Nanobody mutations against a Thorarchaeota Roadblock/LAMTOR2 protein

The target is a Roadblock/LAMTOR2 domain-containing protein from the archaeal group Candidatus Thorarchaeota, and the sequence used here may be just one domain of it.

Target sequence: MVTYLHKSKIVNCGVDVKAQLNQRGLCMVISQEKLQGILSKLKSQEGVRGVVVTTLEGLPLSSDLDPETTENVAAIITSLVGKALDAVRELREGSLSFLTLDTTKGQINIAPEVNEGLILVVLKNNQ

The binder is a nanobody (VHH) of 122 residues.

Starting sequence: QVQLVESGGGLVQAGGSLRLSCAASGRTSSILYMGWFRQAPGKERDIVAAITWSGRATYYADSVKGRFTISRDNAKNTVYLQMNSLKPEDTAVYYCNAYVATGPGGGVYDSWGQGTQVTVSS

Structure prediction before any mutation:
Amino acid sequence: MVTYLHKSKIVNCGVDVKAQLNQRGLCMVISQEKLQGILSKLKSQEGVRGVVVTTLEGLPLSSDLDPETTENVAAIITSLVGKALDAVRELREGSLSFLTLDTTKGQINIAPEVNEGLILVVLKNNQ
Amino acid sequence: QVQLVESGGGLVQAGGSLRLSCAASGRTSSILYMGWFRQAPGKERDIVAAITWSGRATYYADSVKGRFTISRDNAKNTVYLQMNSLKPEDTAVYYCNAYVATGPGGGVYDSWGQGTQVTVSS
Repeated sequence: MVTYLHKSKIVNCGVDVKAQLNQRGLCMVISQEKLQGILSKLKSQEGVRGVVVTTLEGLPLSSDLDPETTENVAAIITSLVGKALDAVRELREGSLSFLTLDTTKGQINIAPEVNEGLILVVLKNNQ
Repeated sequence: QVQLVESGGGLVQAGGSLRLSCAASGRTSSILYMGWFRQAPGKERDIVAAITWSGRATYYADSVKGRFTISRDNAKNTVYLQMNSLKPEDTAVYYCNAYVATGPGGGVYDSWGQGTQVTVSS
């Protein structure tokens, strides 16, 4: 369900990611101001080179990257999360909380918030 | 800025079809996605469908899934909403929307068309 595309209700934008996210509120419609605040806090953390917030369907809601890169990240990562969600469900392993891709360029940290229909993606440099 | 011009609304009998068009102009390279919203009298404006600028992701509200199709022109400046099997409850003013990035700081804004009336009679 994609309730945050409208500002008519408050939807909880909770992200279950390490301390650098430090934001988990009640269910609320995500305003553009609140998304901007989340991006600013995450972008200020050392090694972060990009932050994208997207719906489960791949519609980007906020990003500090250029539009083309934002769309690519949103589409590709939502496809990956969809498969991960299927795997967790089919294997009866409870719920998906977090994904990390370790690459030669750094890390891609993926925090799905399925109940709110959101995925937070953080791109980090090598440390 | 992004400017949006929609067309294609009108009166149609239940079970009929309409095709809405929305042409975008201006700083279209800043668009993240485009879509359609609708507002019936006394109701809030609700999302109907959306499509990303490349066309790789789409969204449909449950109430229109299977009946409506959002698509883009290859020229990347026009978005269409094909509305089939129309019902009286689809009667509303339909607004084209673009979700637009303002720059590298992560800011966004909505751009709206002026709206086009769709009326579905029984």

The site centers on a target loop running from Glu57 to Pro60 and the strand that follows it, Leu61 to Ser63. Helical residues flank it, including Gln32 and Gln36 in one stretch and Pro67, Glu68, Thr70, Glu71, Asn72 and Ala75 in another. The nanobody meets this surface with its three binding loops, CDR1, CDR2 and CDR3. Residues are numbered sequentially along each chain, not by an antibody scheme.

All structures and effects below are computed, not measured, and real binding may differ. Each variant is made from the reference, the best design up to that point, and compared with it.

What happens with glutamate in place of both Ser54 in CDR2 and Tyr99 in CDR3? Predicted binding is greatly reduced, and the starting design remains the reference. Ser54 hydrogen-bonds to the target's Glu71, while Tyr99 rests against the target's Leu61 and hydrogen-bonds to its backbone. The variant has no reliable placement, so its contacts are unknown. A negative charge beside Glu71 could be repelled, and another would be a poor substitute for a ring against leucine, but the two effects cannot be separated.

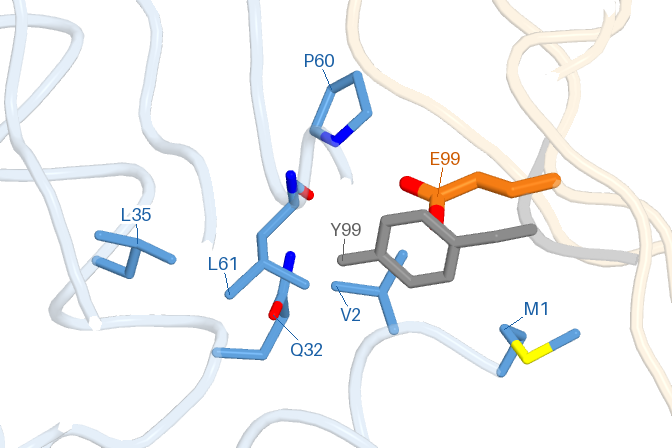
Glutamate in place of Tyr99 near the target's Gln32, Leu35, Pro60 and Leu61, with the old side chain gray, the new one orange and target residues blue. Throughout, dashed lines are the polar contacts of just the one model drawn; the discussion ignores those that don't recur across predictions.

How does the nanobody fare with phenylalanine in place of Tyr33 in CDR1? The modelled interaction gets stronger, and this variant becomes the reference. Both rings lie against the target's Leu59 and Pro60, although the binder's position shifts. The contacts alone do not explain the gain. Phenylalanine is tyrosine without the hydroxyl, so one inference is that this nonpolar patch suits a ring with no polar group to bury.

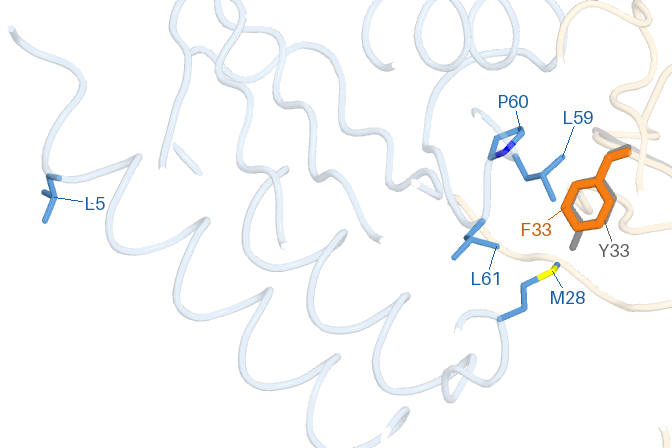
Phenylalanine in place of Tyr33, with the target's Met28, Leu59, Pro60 and Leu61.

What about tyrosine in place of both Trp53 and Ala57 in CDR2? The pair is strongly disfavored by the calculation and is dropped. In the reference, Trp53 uses its backbone to hydrogen-bond to the target's Glu71, and Ala57 sits against the target's Gly58. No dependable arrangement emerges for the variant. A ring might crowd the space that alanine occupies, or losing tryptophan might reshape the loop, and either mutation could be responsible.

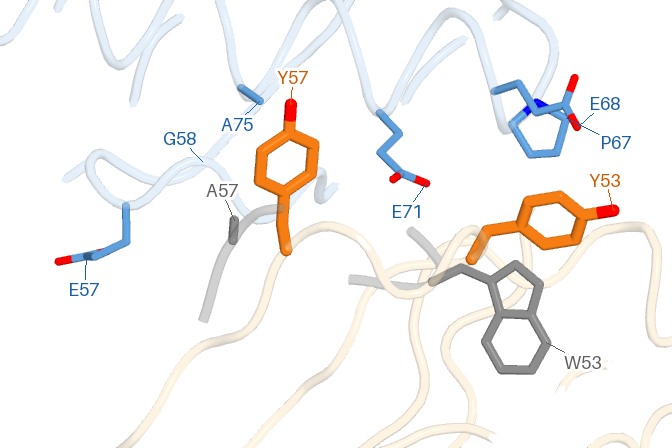
Tyrosine in place of Trp53 and Ala57, with the target's Glu57, Gly58, Glu68 and Glu71.

What follows from tryptophan in place of Phe33, together with histidine in place of Thr52 in CDR2? The predicted effect is strongly negative, so neither is kept. Phe33 covers the target's Leu59 and Pro60, and Thr52 fits against its Leu59 and Glu71. With both replaced, the model cannot place the nanobody with confidence. Two larger side chains around the same leucine suggest crowding, though one might be enough.

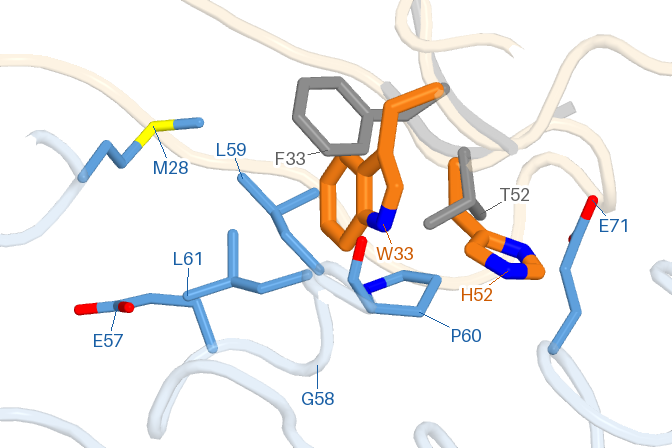
Tryptophan in place of Phe33 and histidine in place of Thr52, laid onto the reference pose beside the target's Leu59, Pro60 and Glu71.

What does lysine in place of Gly106 in CDR3 do? The modelled interaction gets much weaker, and the glycine stays. Its backbone hydrogen-bonds to the target's Ser62, whereas the lysine finds no consistent partner and the binder shifts. Having no side chain, glycine can approach closely and take backbone angles that other residues resist. The loop probably needs that freedom to reach the strand.

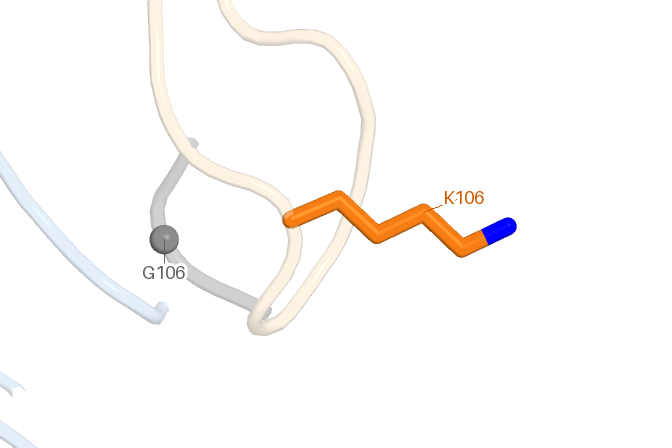
Lysine in place of Gly106, with the old binder laid onto the new pose and no target residue near enough to be drawn.

How do lysine in place of Phe33 and proline in place of Tyr59 in CDR2 work together? The combination is computed to be highly unfavorable and is set aside. Both original rings touch the target's Leu59, with Phe33 also reaching Pro60 and Tyr59 reaching Glu57. The variant yields no trustworthy complex. Lysine would bring a charge to a nonpolar patch, and proline would remove an aromatic surface while constraining the backbone. Their shares of the loss are unknown.

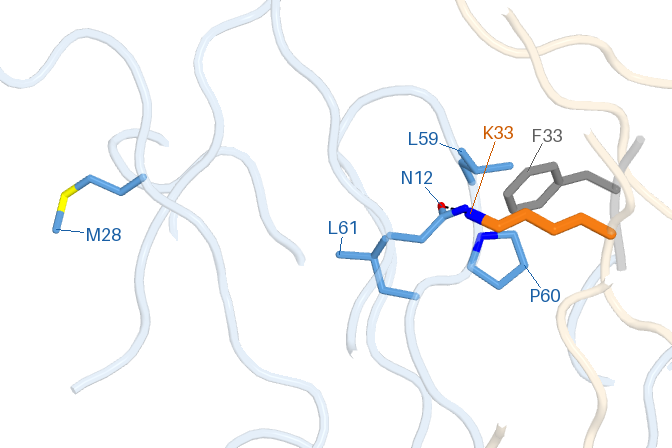
Lysine in place of Phe33, with the target's Met28, Leu59, Pro60 and Leu61.

What is the effect of serine in place of Ala101 in CDR3? Predicted binding is essentially unchanged, and the reference keeps its alanine. The binder moves, but either residue only grazes the target's Pro67. At this edge of the interface, an added hydroxyl seems to have little to gain or disturb.

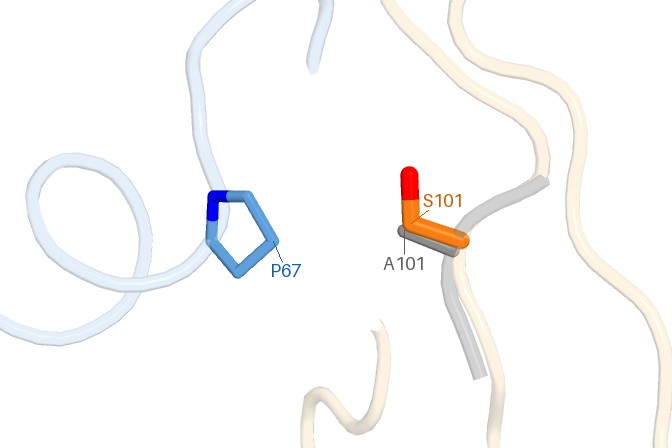
Serine in place of Ala101, beside the target's Pro67.

What comes of glycine in place of Tyr99? Predicted binding falls sharply, and the tyrosine is retained. Glycine can reproduce neither the ring's packing against the target's Leu61 nor a side-chain hydrogen bond to its backbone, and the variant has no convincing placement. This single mutation suggests that Tyr99 is an anchor. Its loss may also have contributed to the result with the two glutamates.

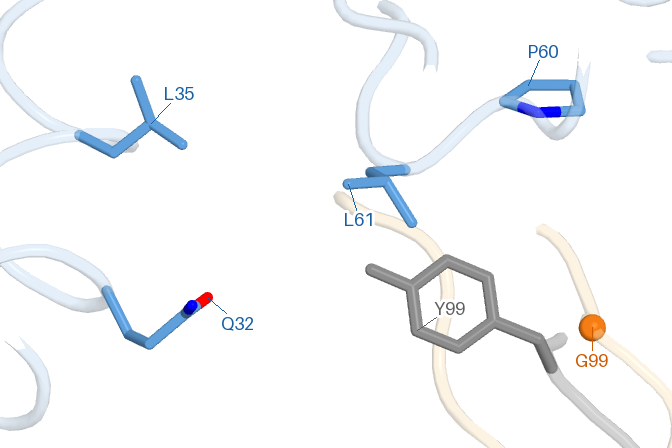
Glycine in place of Tyr99, with the target's Gln32, Leu35, Pro60 and Leu61.

What happens with phenylalanine in place of Leu32 in CDR1 and leucine in place of Arg56 in CDR2? The calculation favors the pair, and both pass into a new reference. Phe32 meets the same target residues as leucine did, Pro60, Pro67 and Thr70, but offers a broader face. Arg56 hydrogen-bonded to the target's Asn72 and touched Ala75. Leu56 gives up that bond, lies along Glu71, Asn72 and Ala75, and hydrogen-bonds to Glu71 through its backbone.

The binder also shifts, with its Gly55 gaining a backbone hydrogen bond to Glu71 as Trp53 loses one. Closer packing at either position could account for the gain, so neither mutation can take the credit alone.

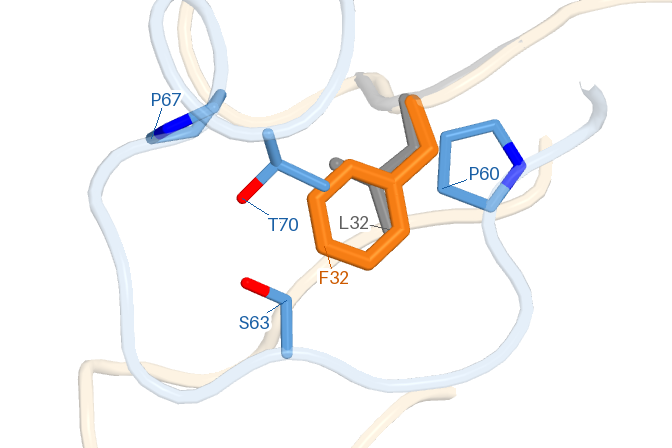
Phenylalanine in place of Leu32, with the old binder laid onto the new pose beside the target's Pro60, Pro67 and Thr70.

How does threonine in place of Phe32 compare? Its predicted effect is large and negative, and the reference stands. Threonine keeps contact with the target's Pro60 but no longer reaches Pro67 or Thr70. As the binder shifts, its Gly55 and Leu56 lose their backbone hydrogen bonds to the target's Glu71. The binder's Ala101 picks up contacts with Pro60, Leu61 and Ser63, which evidently do not compensate. The ring at position 32 may therefore help hold CDR2 against the helix.

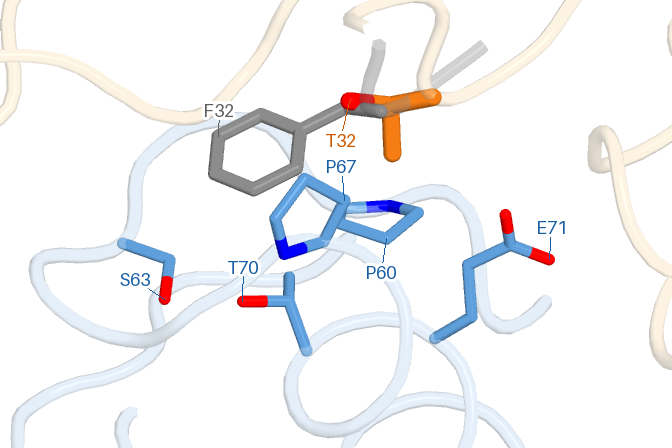
Threonine in place of Phe32, with the target's Pro60, Pro67, Thr70 and Glu71.

And asparagine in place of Leu56? Predicted binding is reduced, so leucine stays. Asparagine is similar in size but polar, and it only brushes the target's Glu71, Asn72 and Ala75. Hydrogen bonds to Glu71 from the binder's Thr52, Gly55 and position 56 disappear, while the one from Trp53 returns. A nonpolar side chain on this helix face appears to seat the loop so that those bonds can form.

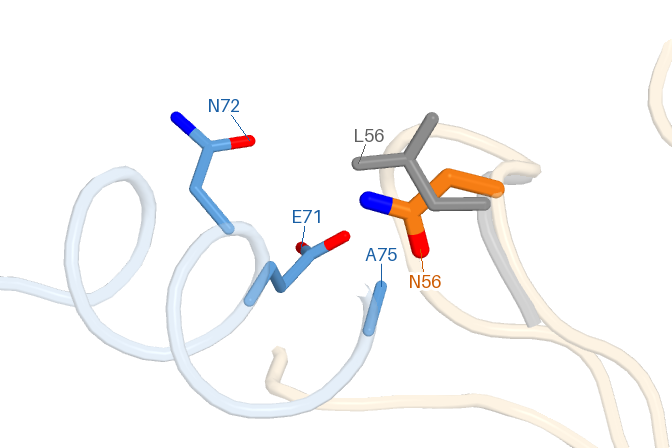
Asparagine in place of Leu56, with the target's Glu71, Asn72 and Ala75.

What does arginine in place of Ser54 bring? Predicted binding is improved, and the variant takes over as the reference. Serine hydrogen-bonded to the target's Glu71 through both backbone and side chain. In a shifted pose, arginine keeps the backbone bond, forms a salt bridge with Glu71 and lies against both Glu68 and Glu71. A long, positive side chain plausibly complements these acidic residues, which also fits the suspicion that glutamate was repelled here.

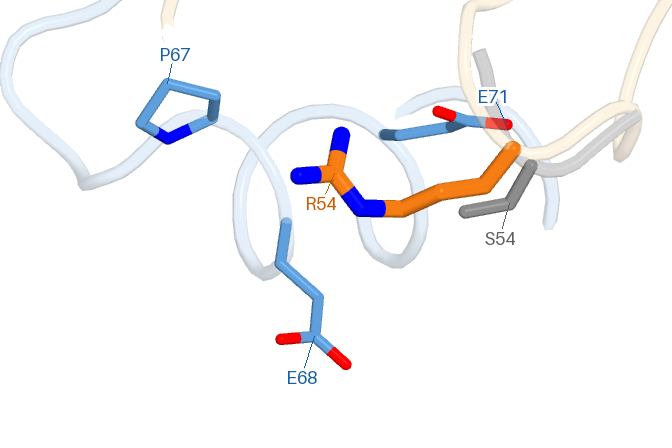
Arginine in place of Ser54, with the target's Pro67, Glu68 and Glu71.

What about lysine in place of Ala57? The modelled interaction is about as strong as before, and the mutation is not carried forward. Lysine keeps the contact with the target's Gly58, extends to Ala75 and hydrogen-bonds to Ser79. The binder shifts, and its Val108 gains a backbone hydrogen bond to the target's Gln32. These extra contacts bring no computed advantage, perhaps because restraining a flexible, charged side chain has a cost.

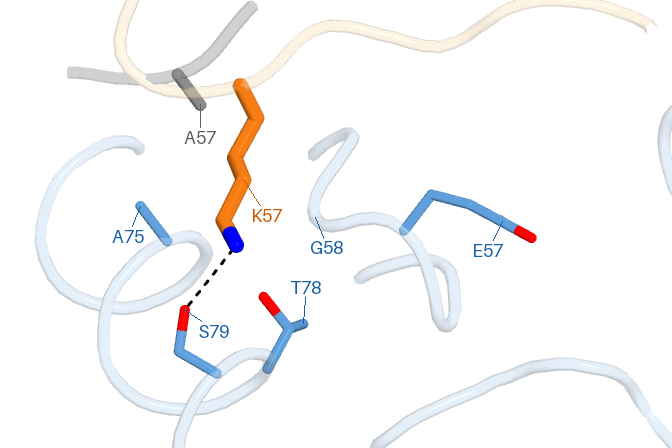
Lysine in place of Ala57, with the target's Gly58, Ala75 and Ser79.

How does leucine in place of Phe33 perform? It is computed to be very unfavorable, and phenylalanine remains. Leucine leaves the target's Leu59 and Pro60 and touches Met28 instead. In the altered pose, the binder's Ala50 and Thr52 also lose Leu59, and Thr52 loses its hydrogen bond to Glu71, although Gly105 gains a backbone bond to the target's Lys43. Being nonpolar is apparently not enough here, and the ring's size and flat shape probably help organize the neighboring contacts.

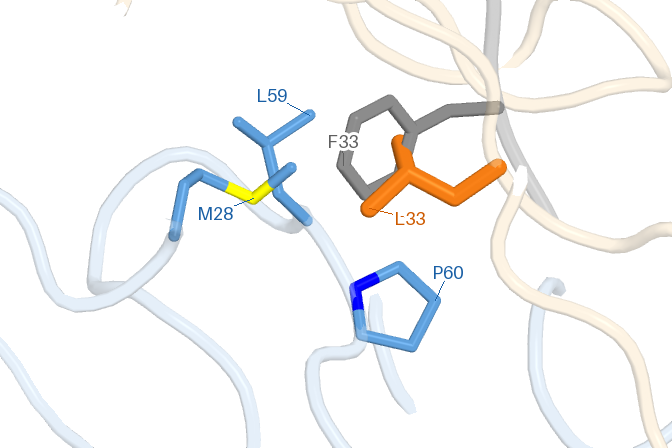
Leucine in place of Phe33, with the target's Met28, Leu59 and Pro60.

What is the result with isoleucine in place of Phe32? The modelled interaction gets weaker, and the reference is unchanged. Like threonine, isoleucine touches the target's Pro60 but misses Pro67 and Thr70. The binder shifts, and its Gly106 loses the backbone hydrogen bond to the target's Ser62. Both replacements branch close to the backbone, which may keep them from spanning a surface that leucine and phenylalanine can cover.

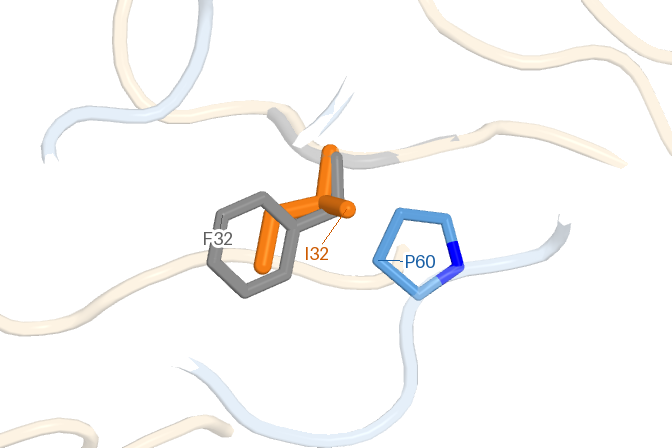
Isoleucine in place of Phe32, with the old binder laid onto the new pose beside the target's Pro60.

The best design overall has phenylalanine in place of Leu32 and Tyr33, arginine in place of Ser54 and leucine in place of Arg56. Its predicted binding is greatly improved over the start, and its interface is modelled with confidence.

Final sequence: QVQLVESGGGLVQAGGSLRLSCAASGRTSSIFFMGWFRQAPGKERDIVAAITWRGLATYYADSVKGRFTISRDNAKNTVYLQMNSLKPEDTAVYYCNAYVATGPGGGVYDSWGQGTQVTVSS

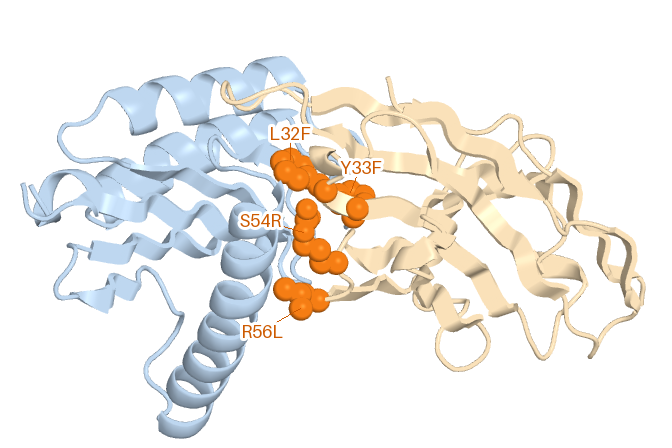
The whole final complex, with the target pale blue, the binder pale orange and the side chains that differ from the start as orange spheres.

For this target, the predictions favor two phenylalanines around its Pro60. The one at binder position 33 also covers Leu59, alongside the binder's Ala50, Thr52 and Tyr59, while the one at 32 reaches Pro67 and Thr70. On the helix, they favor a CDR2 that surrounds the target's Glu71 with hydrogen bonds, with positive arginine at 54 and nonpolar leucine at 56. Along the strand, they favor Tyr99 against the target's Leu61 and glycine at 106 to approach Ser62. Positions 57 and 101 tolerate lysine and serine, respectively, without predicted benefit.

The calculations advise against threonine or isoleucine at 32, leucine at 33, asparagine at 56, glycine at 99 and lysine at 106. They also discourage added bulk around the target's Leu59 and negative charge beside its Glu71, though those cautions rest only on paired mutations.